Mutations in a nanobody designed against the toxin RelE

The target is the addiction module toxin RelE from Coriobacteriaceae.

Target sequence: MAYKLEILESARRDEEDIVRYLARDAGSPAAALKFMDELDARAHSIQLSPFSRPLCLDASLAEAGYRSFAIMSYVVLYLVKEDTVYIARIFHQRQDYAGYVYVDESN

Starting nanobody, numbered sequentially along the chain: EVQLVESGGGLVQPGGSLTLSCAASGFEIENTLMAWYRQAPGKKRELVAFILNPRMPEYMDSVKGRFTISRDNAKNSVYLQMNSLRAEDTAVYYCAAYRRKNYESSWGQGTLVTVSS

Co-folded model of the target and the binder:
């Protein structure tokens, strides 16, 4: 079965912030491009096998059905509903991000 | 061969405006990160602005609202419109291209902008 891939606006904003940080603040436009290419590749890989990743270790995220994958120093949170993979948020691995993923349970 | 050629630099008074152009050859700028950097004498080269997606230009804080980066894929060129220029904007401005997949960078030779009375 083929899954659809949707990148939520919240993840789009997270991506923009990360690209800005990597290119501008960290001084590495190359790293920003690498991040975007790796995100595209991993999101497509997840689209093909959405359940290949375990549920998140955080109990609240796991209960809500969130799974994750890593890109460089970042963690991408995603959710599978019906026939669609939703890329929901992207955080730095050192963030305590569980409290920021309470938004929008639109099913 | 890959080349970036900047033009449009010159002497301008404070508060004035200037448009820099960067013509690329040997590759297509579509799907590349195009950037403007500047380097003042005795200082490190710093990022001024970049554009990866035509809808998402980004700027350093000190130039936001004054500078505008744009690209024209058909002309294989990128531009920097500089308004409300200040003495601290005096620098050599460089065009740079970062290509996707191999992440190699290419650089122009620079164009001098002098903001002075």
């Amino acid at each position: 079965m083929a899954y659809k891939l949707e990148i939520l606006e919240s993840a789009r904003r997270d991506e923009e912030d990360i690209v800005r940080y990597l290119a501008r603040d960290a001084g590495s436009p190359a790293a920003a491009l690498k991040f975007m290419d790796e995100l595209d590749a991993r999101a497509h890989s997840i689209q093909l096998s959405p359940f290949s990743r375990p549920l998140c270790l955080d109990a609240s995220l796991a209960e809500a059905g969130y799974r994750s994958f890593a890109i460089m120093s970042y963690v991408v949170l995603y959710l599978v509903k019906e026939d669609t993979v939703y890329i929901a948020r992207i955080f730095h691995q050192r963030q305590d991000y569980a409290g920021y993923v309470y938004v929008d349970e639109s099913n | 061969e890959v080349q970036l050629v900047e033009s449009g630099g010159g002497l301008v008074q404070p508060g004035g405006s200037l448009t820099l152009s960067c013509a690329a050859s040997g590759f297509e700028i579509e799907n590349t990160l195009m950037a403007w950097y500047r380097q003042a004498p005795g200082k490190k080269r710093e990022l001024v602005a970049f554009i990866l997606n035509p809808r998402m230009p980004e700027y350093m804080d000190s130039v936001k609202g004054r500078f505008t980066i744009s690209r024209d894929n058909a002309k294989n060129s990128v531009y920097l419109q500089m308004n409300s220029l200040r003495a601290e904007d005096t620098a050599v401005y460089y065009c740079a291209a970062y290509r996707r997949k191999n992440y190699e960078s290419s650089w122009g030779q620079g164009t001098l902008v002098t903001v002075s009375s």

All structures and binding effects described here come from computation, not from measurement.

The first candidate carries L33D and L52D, and it ranks far lower than its parent, the starting design. In the parent, binder Leu33 in CDR1 rests against target Pro29 and Leu33, while binder Leu52 in CDR2 meets target Leu33 and Met36. With aspartates there, the nanobody cannot be placed reliably on the target. This nonpolar patch probably offers a charged group nothing in exchange for the water it must shed.

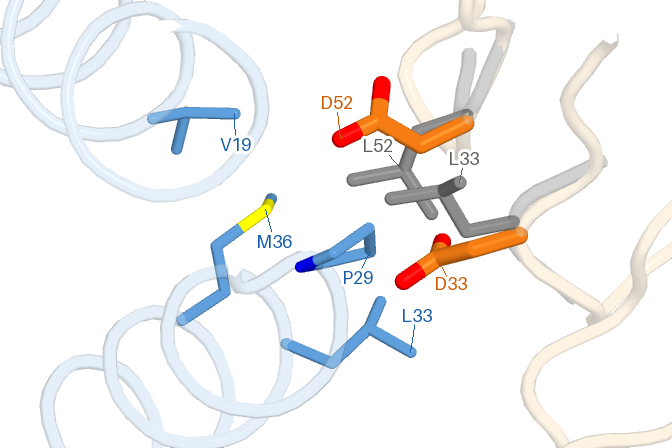
L33D and L52D, overlaid on the parent's pose near target Val19, Pro29, Leu33 and Met36, with old side chains gray, new ones orange and target residues blue. Dashes in these pictures mark polar contacts in a single prediction; a bond that most other predictions lack is treated as absent in the text.

Pairing L33I with R100K also ranks far lower, again with no dependable bound structure. The parent's Arg100, in CDR3, touches target Leu33 and forms salt bridges with Asp37 and Asp40. Lysine keeps the charge but lacks the broad guanidinium group, and isoleucine branches closer to the backbone than leucine. Either change of shape could be responsible.

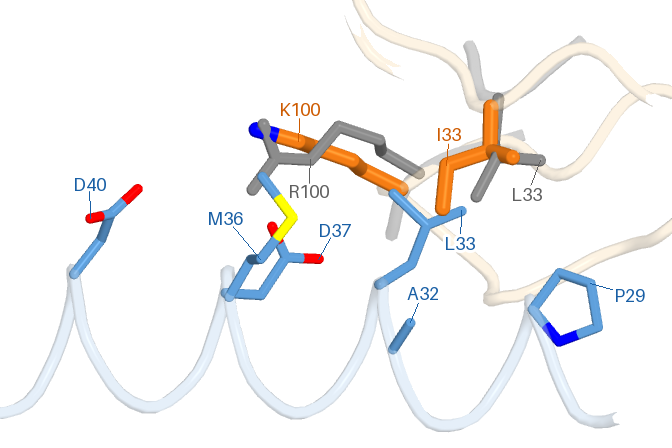
L33I and R100K beside target Pro29, Leu33, Asp37 and Asp40.

With Y98W, the modelled interface improves greatly. Tryptophan at this CDR3 position lies against target Pro29 and Ala30, as tyrosine does, and its larger ring plausibly covers these small nonpolar residues better. Elsewhere, binder Met60 gains contact with target Arg24 and binder Arg100 with target Met36, while binder Phe50 leaves target Val19. This candidate becomes the parent.

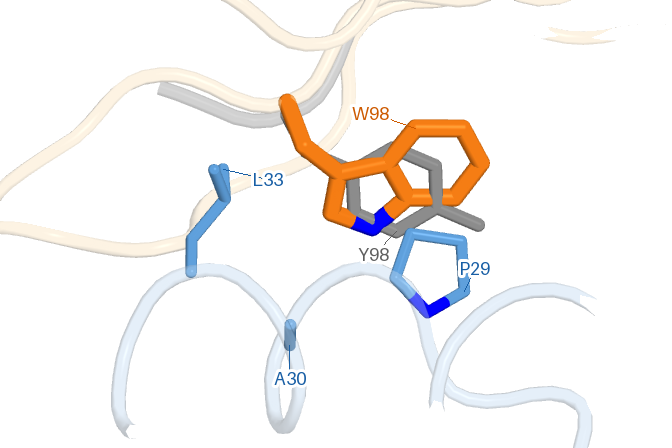
Y98W beside target Pro29, Ala30 and Leu33.

L52V leaves the ranking about the same. Valine reaches target Met36 just as leucine does, suggesting that a smaller nonpolar side chain suffices. Binder Phe50 regains target Val19, and binder Met60 loses target Arg24. The parent keeps its leucine.

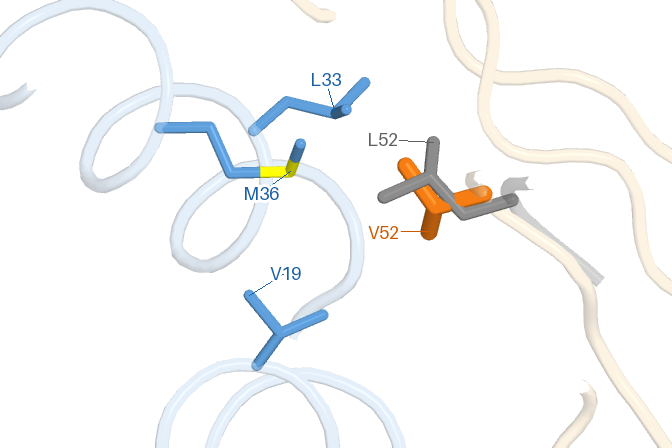
L52V beside target Val19, Leu33 and Met36.

E58W makes the modelled interface deteriorate sharply. The parent's Glu58, in CDR2, forms a salt bridge with target Arg20. Tryptophan lies against target Arg20 and Arg24 but offers no countercharge. The backbone hydrogen bond from binder Tyr59 to Arg24 disappears, as do the Met60 and Arg100 contacts gained with Y98W. The bulky ring may be disturbing the fit of its neighbours.

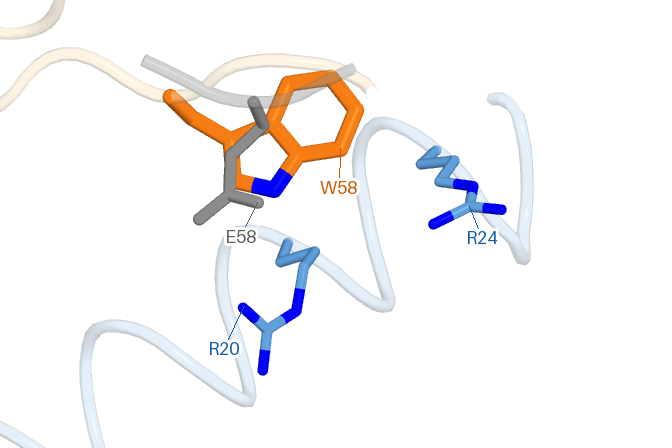
E58W beside target Arg20 and Arg24.

The K101Y candidate ranks about level with the parent and is not kept. Binder Lys101, in CDR3, touches target Asp37 and makes both a backbone hydrogen bond and a salt bridge to it. Tyrosine preserves everything except the salt bridge, so that charge pair appears to add little.

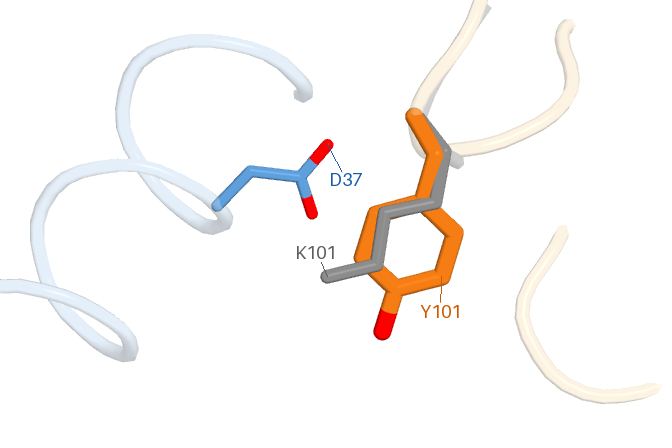
K101Y beside target Asp37.

K101G likewise makes no appreciable difference. Glycine gives up the packing as well as the salt bridge, yet its backbone still bonds to target Asp37, and binder Arg100 adds a hydrogen bond to the backbone of target Met36. The side chain at 101 seems dispensable, though lysine stays in the parent.

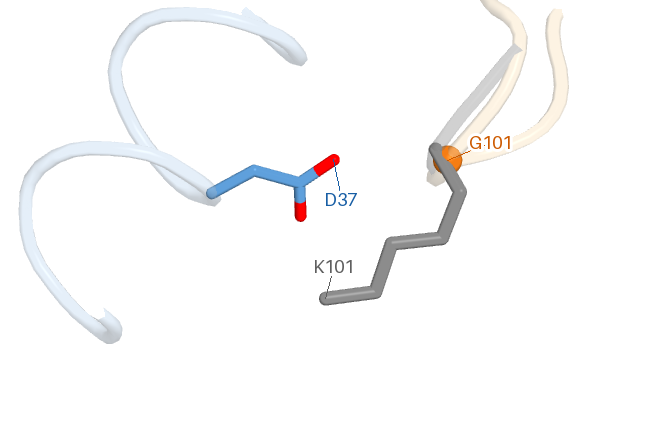
K101G beside target Asp37.

When M56L and P57F are made together, the modelled interface improves. Binder Met56 touches target Glu16 and Val19, and leucine extends this to Arg20 and Met36. Binder Pro57 has no persistent contact, whereas Phe57 makes a backbone hydrogen bond to target Arg20. Binder Arg55 gains a backbone bond to that arginine too, plus contact with target Glu16, and binder Phe50 settles against Arg20. In exchange, the binder loses the Glu58 salt bridge and the contacts of Met60 with target Arg24 and of Arg100 with target Met36.

Leucine may fit the nonpolar surface better, and removing proline may free the loop to hydrogen bond, but the two contributions cannot be separated. Both mutations pass into the new parent.

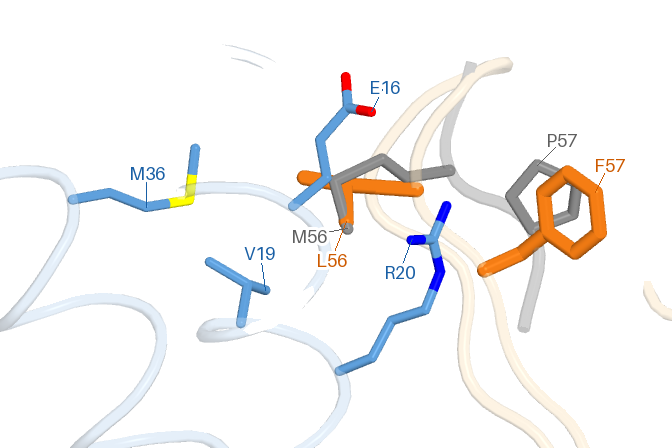
M56L and P57F beside target Glu16, Val19, Arg20 and Met36.

L56Y ranks lower than this parent. Tyrosine retains target Glu16, Val19 and Met36 and adds a hydrogen bond to Glu15, but loses Arg20, which resumes its salt bridge with binder Glu58. The extra polar contacts apparently do not compensate for replacing a compact aliphatic side chain.

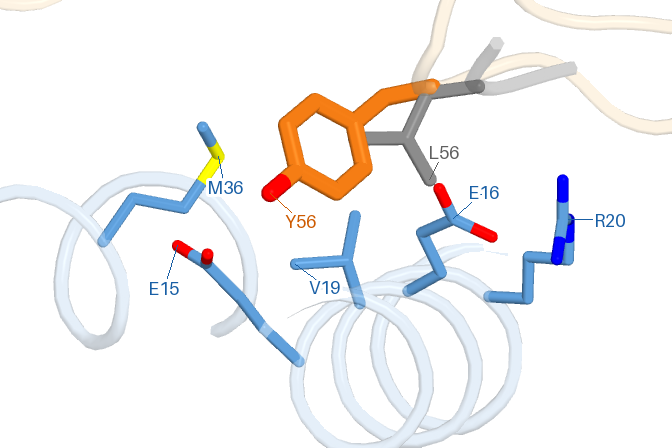
L56Y beside target Glu15, Glu16, Val19, Arg20 and Met36.

With R55N and R100Y, the modelled interface deteriorates. Binder Asn55 keeps the backbone bond to target Arg20 but forfeits arginine's salt bridges to target Glu9 and Glu16. Binder Tyr100 replaces a salt bridge to target Asp37 with a hydrogen bond and leaves target Leu33, while binder Leu56 loses target Met36. Removing positive charge opposite acidic residues is a likely cause, at either site or both.

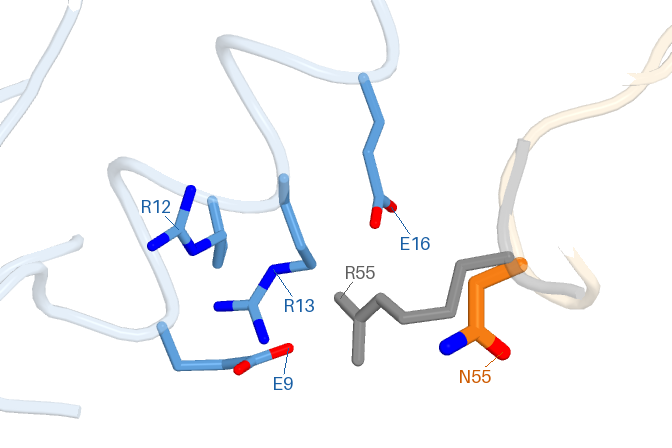
R55N beside target Glu9, Arg12, Arg13 and Glu16.

E58D ranks about the same and is not adopted. In this parent, Glu58 lies against target Arg20 and Arg24 without a salt bridge. The shorter aspartate stays against Arg20 and forms a salt bridge with Arg24, while binder Tyr59 loses its backbone bond there. Gain and loss may offset each other.

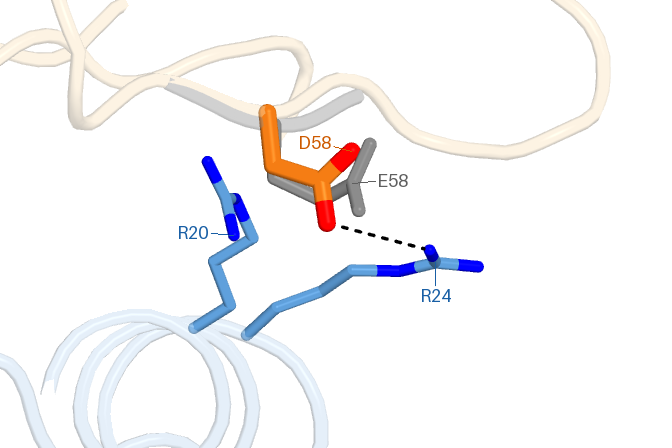
E58D beside target Arg20 and Arg24.

L56Q lowers the ranking. Glutamine still meets target Glu16, Val19 and Met36 but not Arg20, and the backbone bonds from binder Arg55 and Phe57 to Arg20 vanish, although the salt bridge from binder Glu58 returns. A polar amide seems less able than leucine to seat this loop on the target.

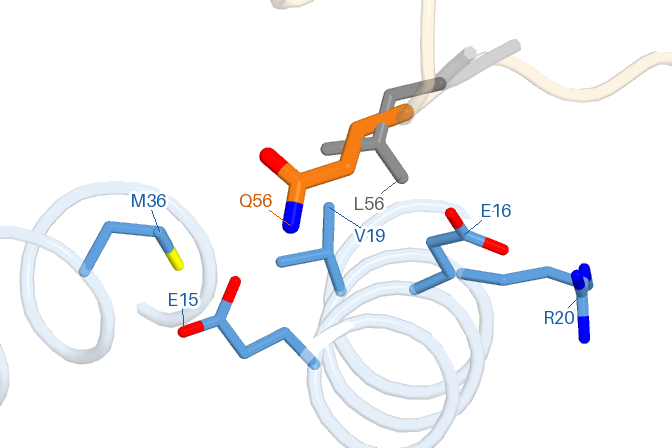
L56Q beside target Glu15, Glu16, Val19, Arg20 and Met36.

K101Y, repeated in the current parent, again leaves the modelled interface about as good as before. Here binder Lys101 has no lasting contact, and tyrosine gains packing and a backbone hydrogen bond with target Asp37. Binder Arg100 adds contact with target Met36 and Asp37, but binder Leu56 loses Met36. The mutation is not carried forward.

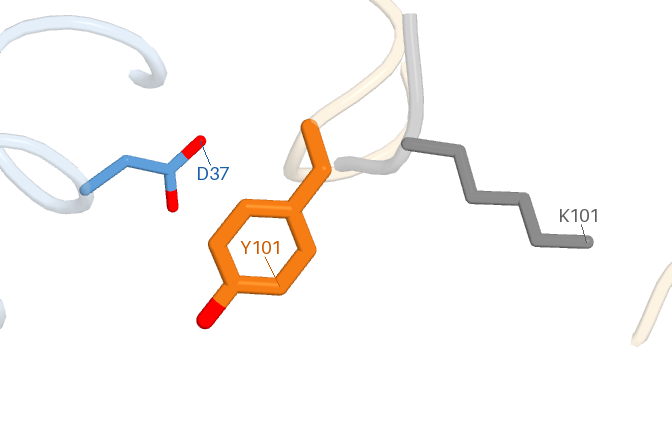
K101Y beside target Asp37.

Combining L56Y with Y59L ranks far lower. Binder Tyr56 makes the same contacts as it does alone. Binder Leu59 only grazes target Arg24, where Tyr59 makes a backbone hydrogen bond, and target Arg20 loses its contact with binder Phe50 and its bonds to the backbone of binder Arg55 and Phe57. Since the drop exceeds that of L56Y alone, the Tyr59 side chain may help hold this stretch of backbone in place.

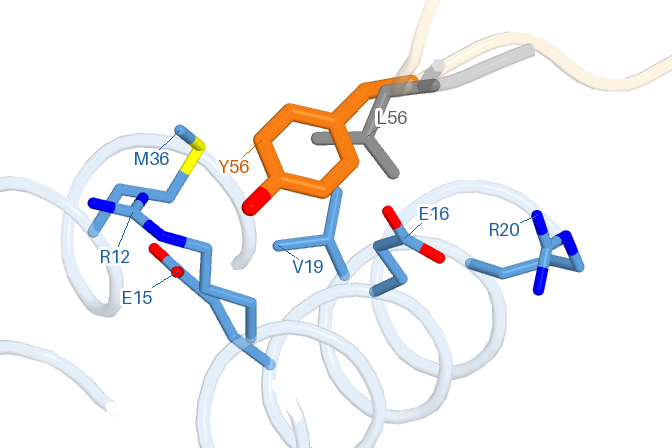
L56Y beside target Arg12, Glu15, Glu16, Val19, Arg20 and Met36.

E58D together with K101Y ranks alongside the parent, which is retained. Binder Asp58 adds a salt bridge to target Arg24, and binder Tyr101 again engages target Asp37. Each mutation is neutral alone, and their added contacts bring no clear benefit in combination.

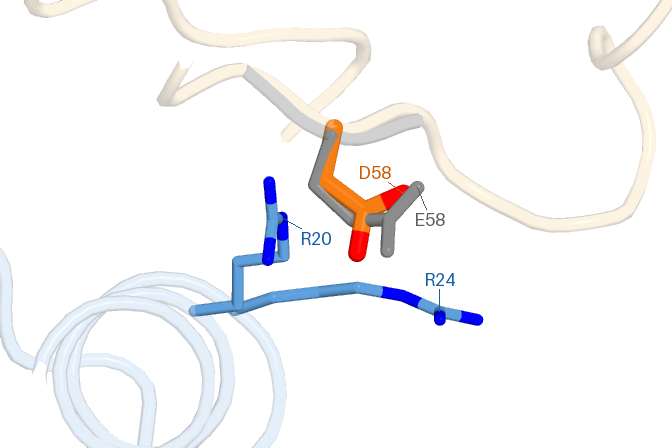
E58D beside target Arg20 and Arg24.

With E30I and E58D, the ranking is essentially unchanged, and neither is kept. Binder position 30, in CDR1, makes no sustained contact as either glutamate or isoleucine, which probably explains its tolerance. Binder Asp58 once more pairs with target Arg24.

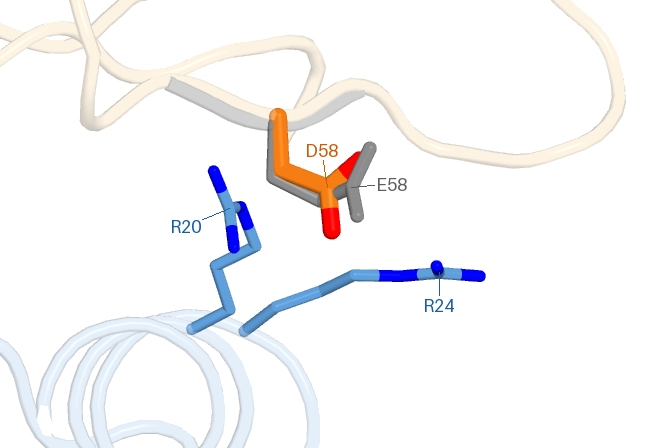
E58D beside target Arg20 and Arg24.

The candidate with R55K and Y103K ranks lower. Despite its charge, binder Lys55 makes neither of arginine's salt bridges to target Glu9 and Glu16, keeping only the backbone bond to Arg20. In CDR3, binder Tyr103 lies along target Ala30, Leu33, Lys34 and Asp37 and hydrogen bonds to Asp37. Lysine keeps the other contacts but meets the aspartate through a salt bridge. Binder Leu56 also loses target Met36. The cost could come from losing the guanidinium group, the aromatic ring or both.

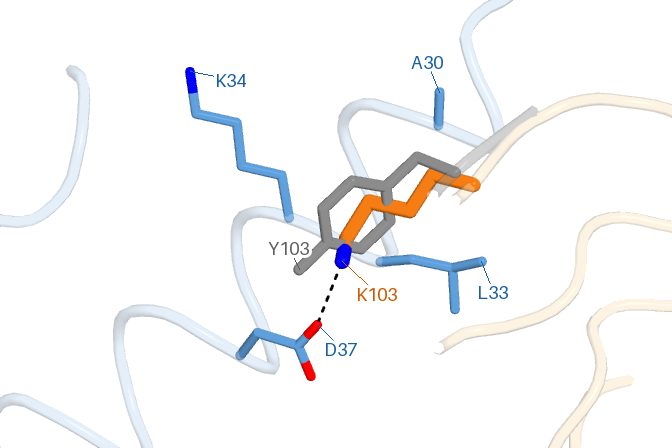
Y103K beside target Ala30, Leu33, Lys34 and Asp37.

F50Y with R100K ranks about even with the parent and does not replace it. Binder Tyr50 keeps phenylalanine's contacts with target Arg20 and Ala23, adds Val19 and hydrogen bonds to the Arg20 backbone. Binder Lys100 touches target Leu33 and Asp37 without a salt bridge, and binder Arg55 loses its packing against target Glu16 and its backbone bond to Arg20. The mutations may each be neutral or may cancel. Either way, lysine at 100 is tolerated in this setting.

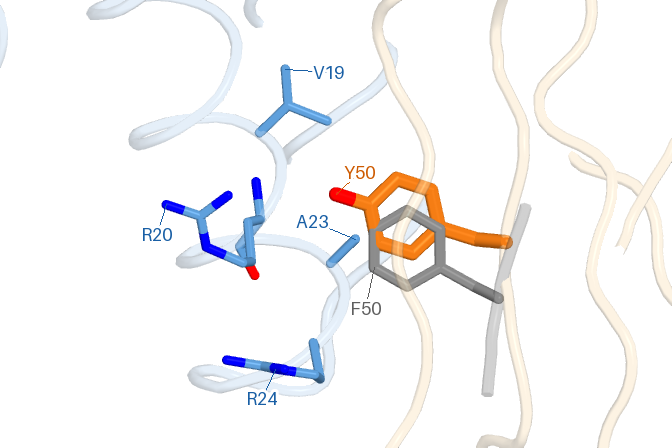
F50Y beside target Val19, Arg20, Ala23 and Arg24.

The best design overall carries M56L, P57F and Y98W. It ranks far higher than the starting nanobody, and its interface is predicted with confidence.

Final sequence: EVQLVESGGGLVQPGGSLTLSCAASGFEIENTLMAWYRQAPGKKRELVAFILNPRLFEYMDSVKGRFTISRDNAKNSVYLQMNSLRAEDTAVYYCAAWRRKNYESSWGQGTLVTVSS

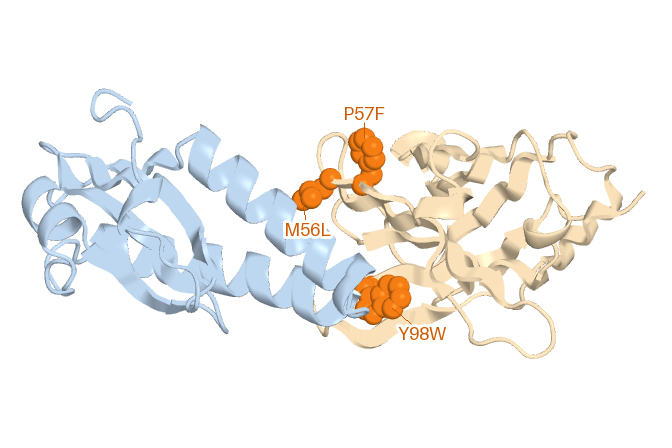
The whole final complex, with the target pale blue, the binder pale orange and the side chains of M56L, P57F and Y98W as orange spheres.

Against this helical face of RelE, the predictions favor a binder that covers the nonpolar residues and complements the charges around them. The clearest preference is for tryptophan at binder position 98, over target Pro29 and Ala30. Binder Leu33 and a leucine or valine at 52 cover target Pro29, Leu33 and Met36. Leucine at 56, introduced with phenylalanine at 57, meets target Val19 and Met36 while the neighbouring backbone bonds to target Arg20.

Around these, the favored binder keeps Arg55 opposite target Glu9 and Glu16, an acidic residue at 58 and tyrosine at 59 near target Arg20 and Arg24, and Arg100 and Tyr103 against target Asp37. An aromatic ring at 50 rests on target Ala23. The evidence for binder positions 33, 50, 55, 57, 59, 100 and 103 comes only from paired mutations, and positions 30 and 101 appear permissive. The predictions disfavor aspartates at 33 and 52 together, isoleucine at 33 paired with lysine at 100, tyrosine or glutamine at 56, and tryptophan at 58.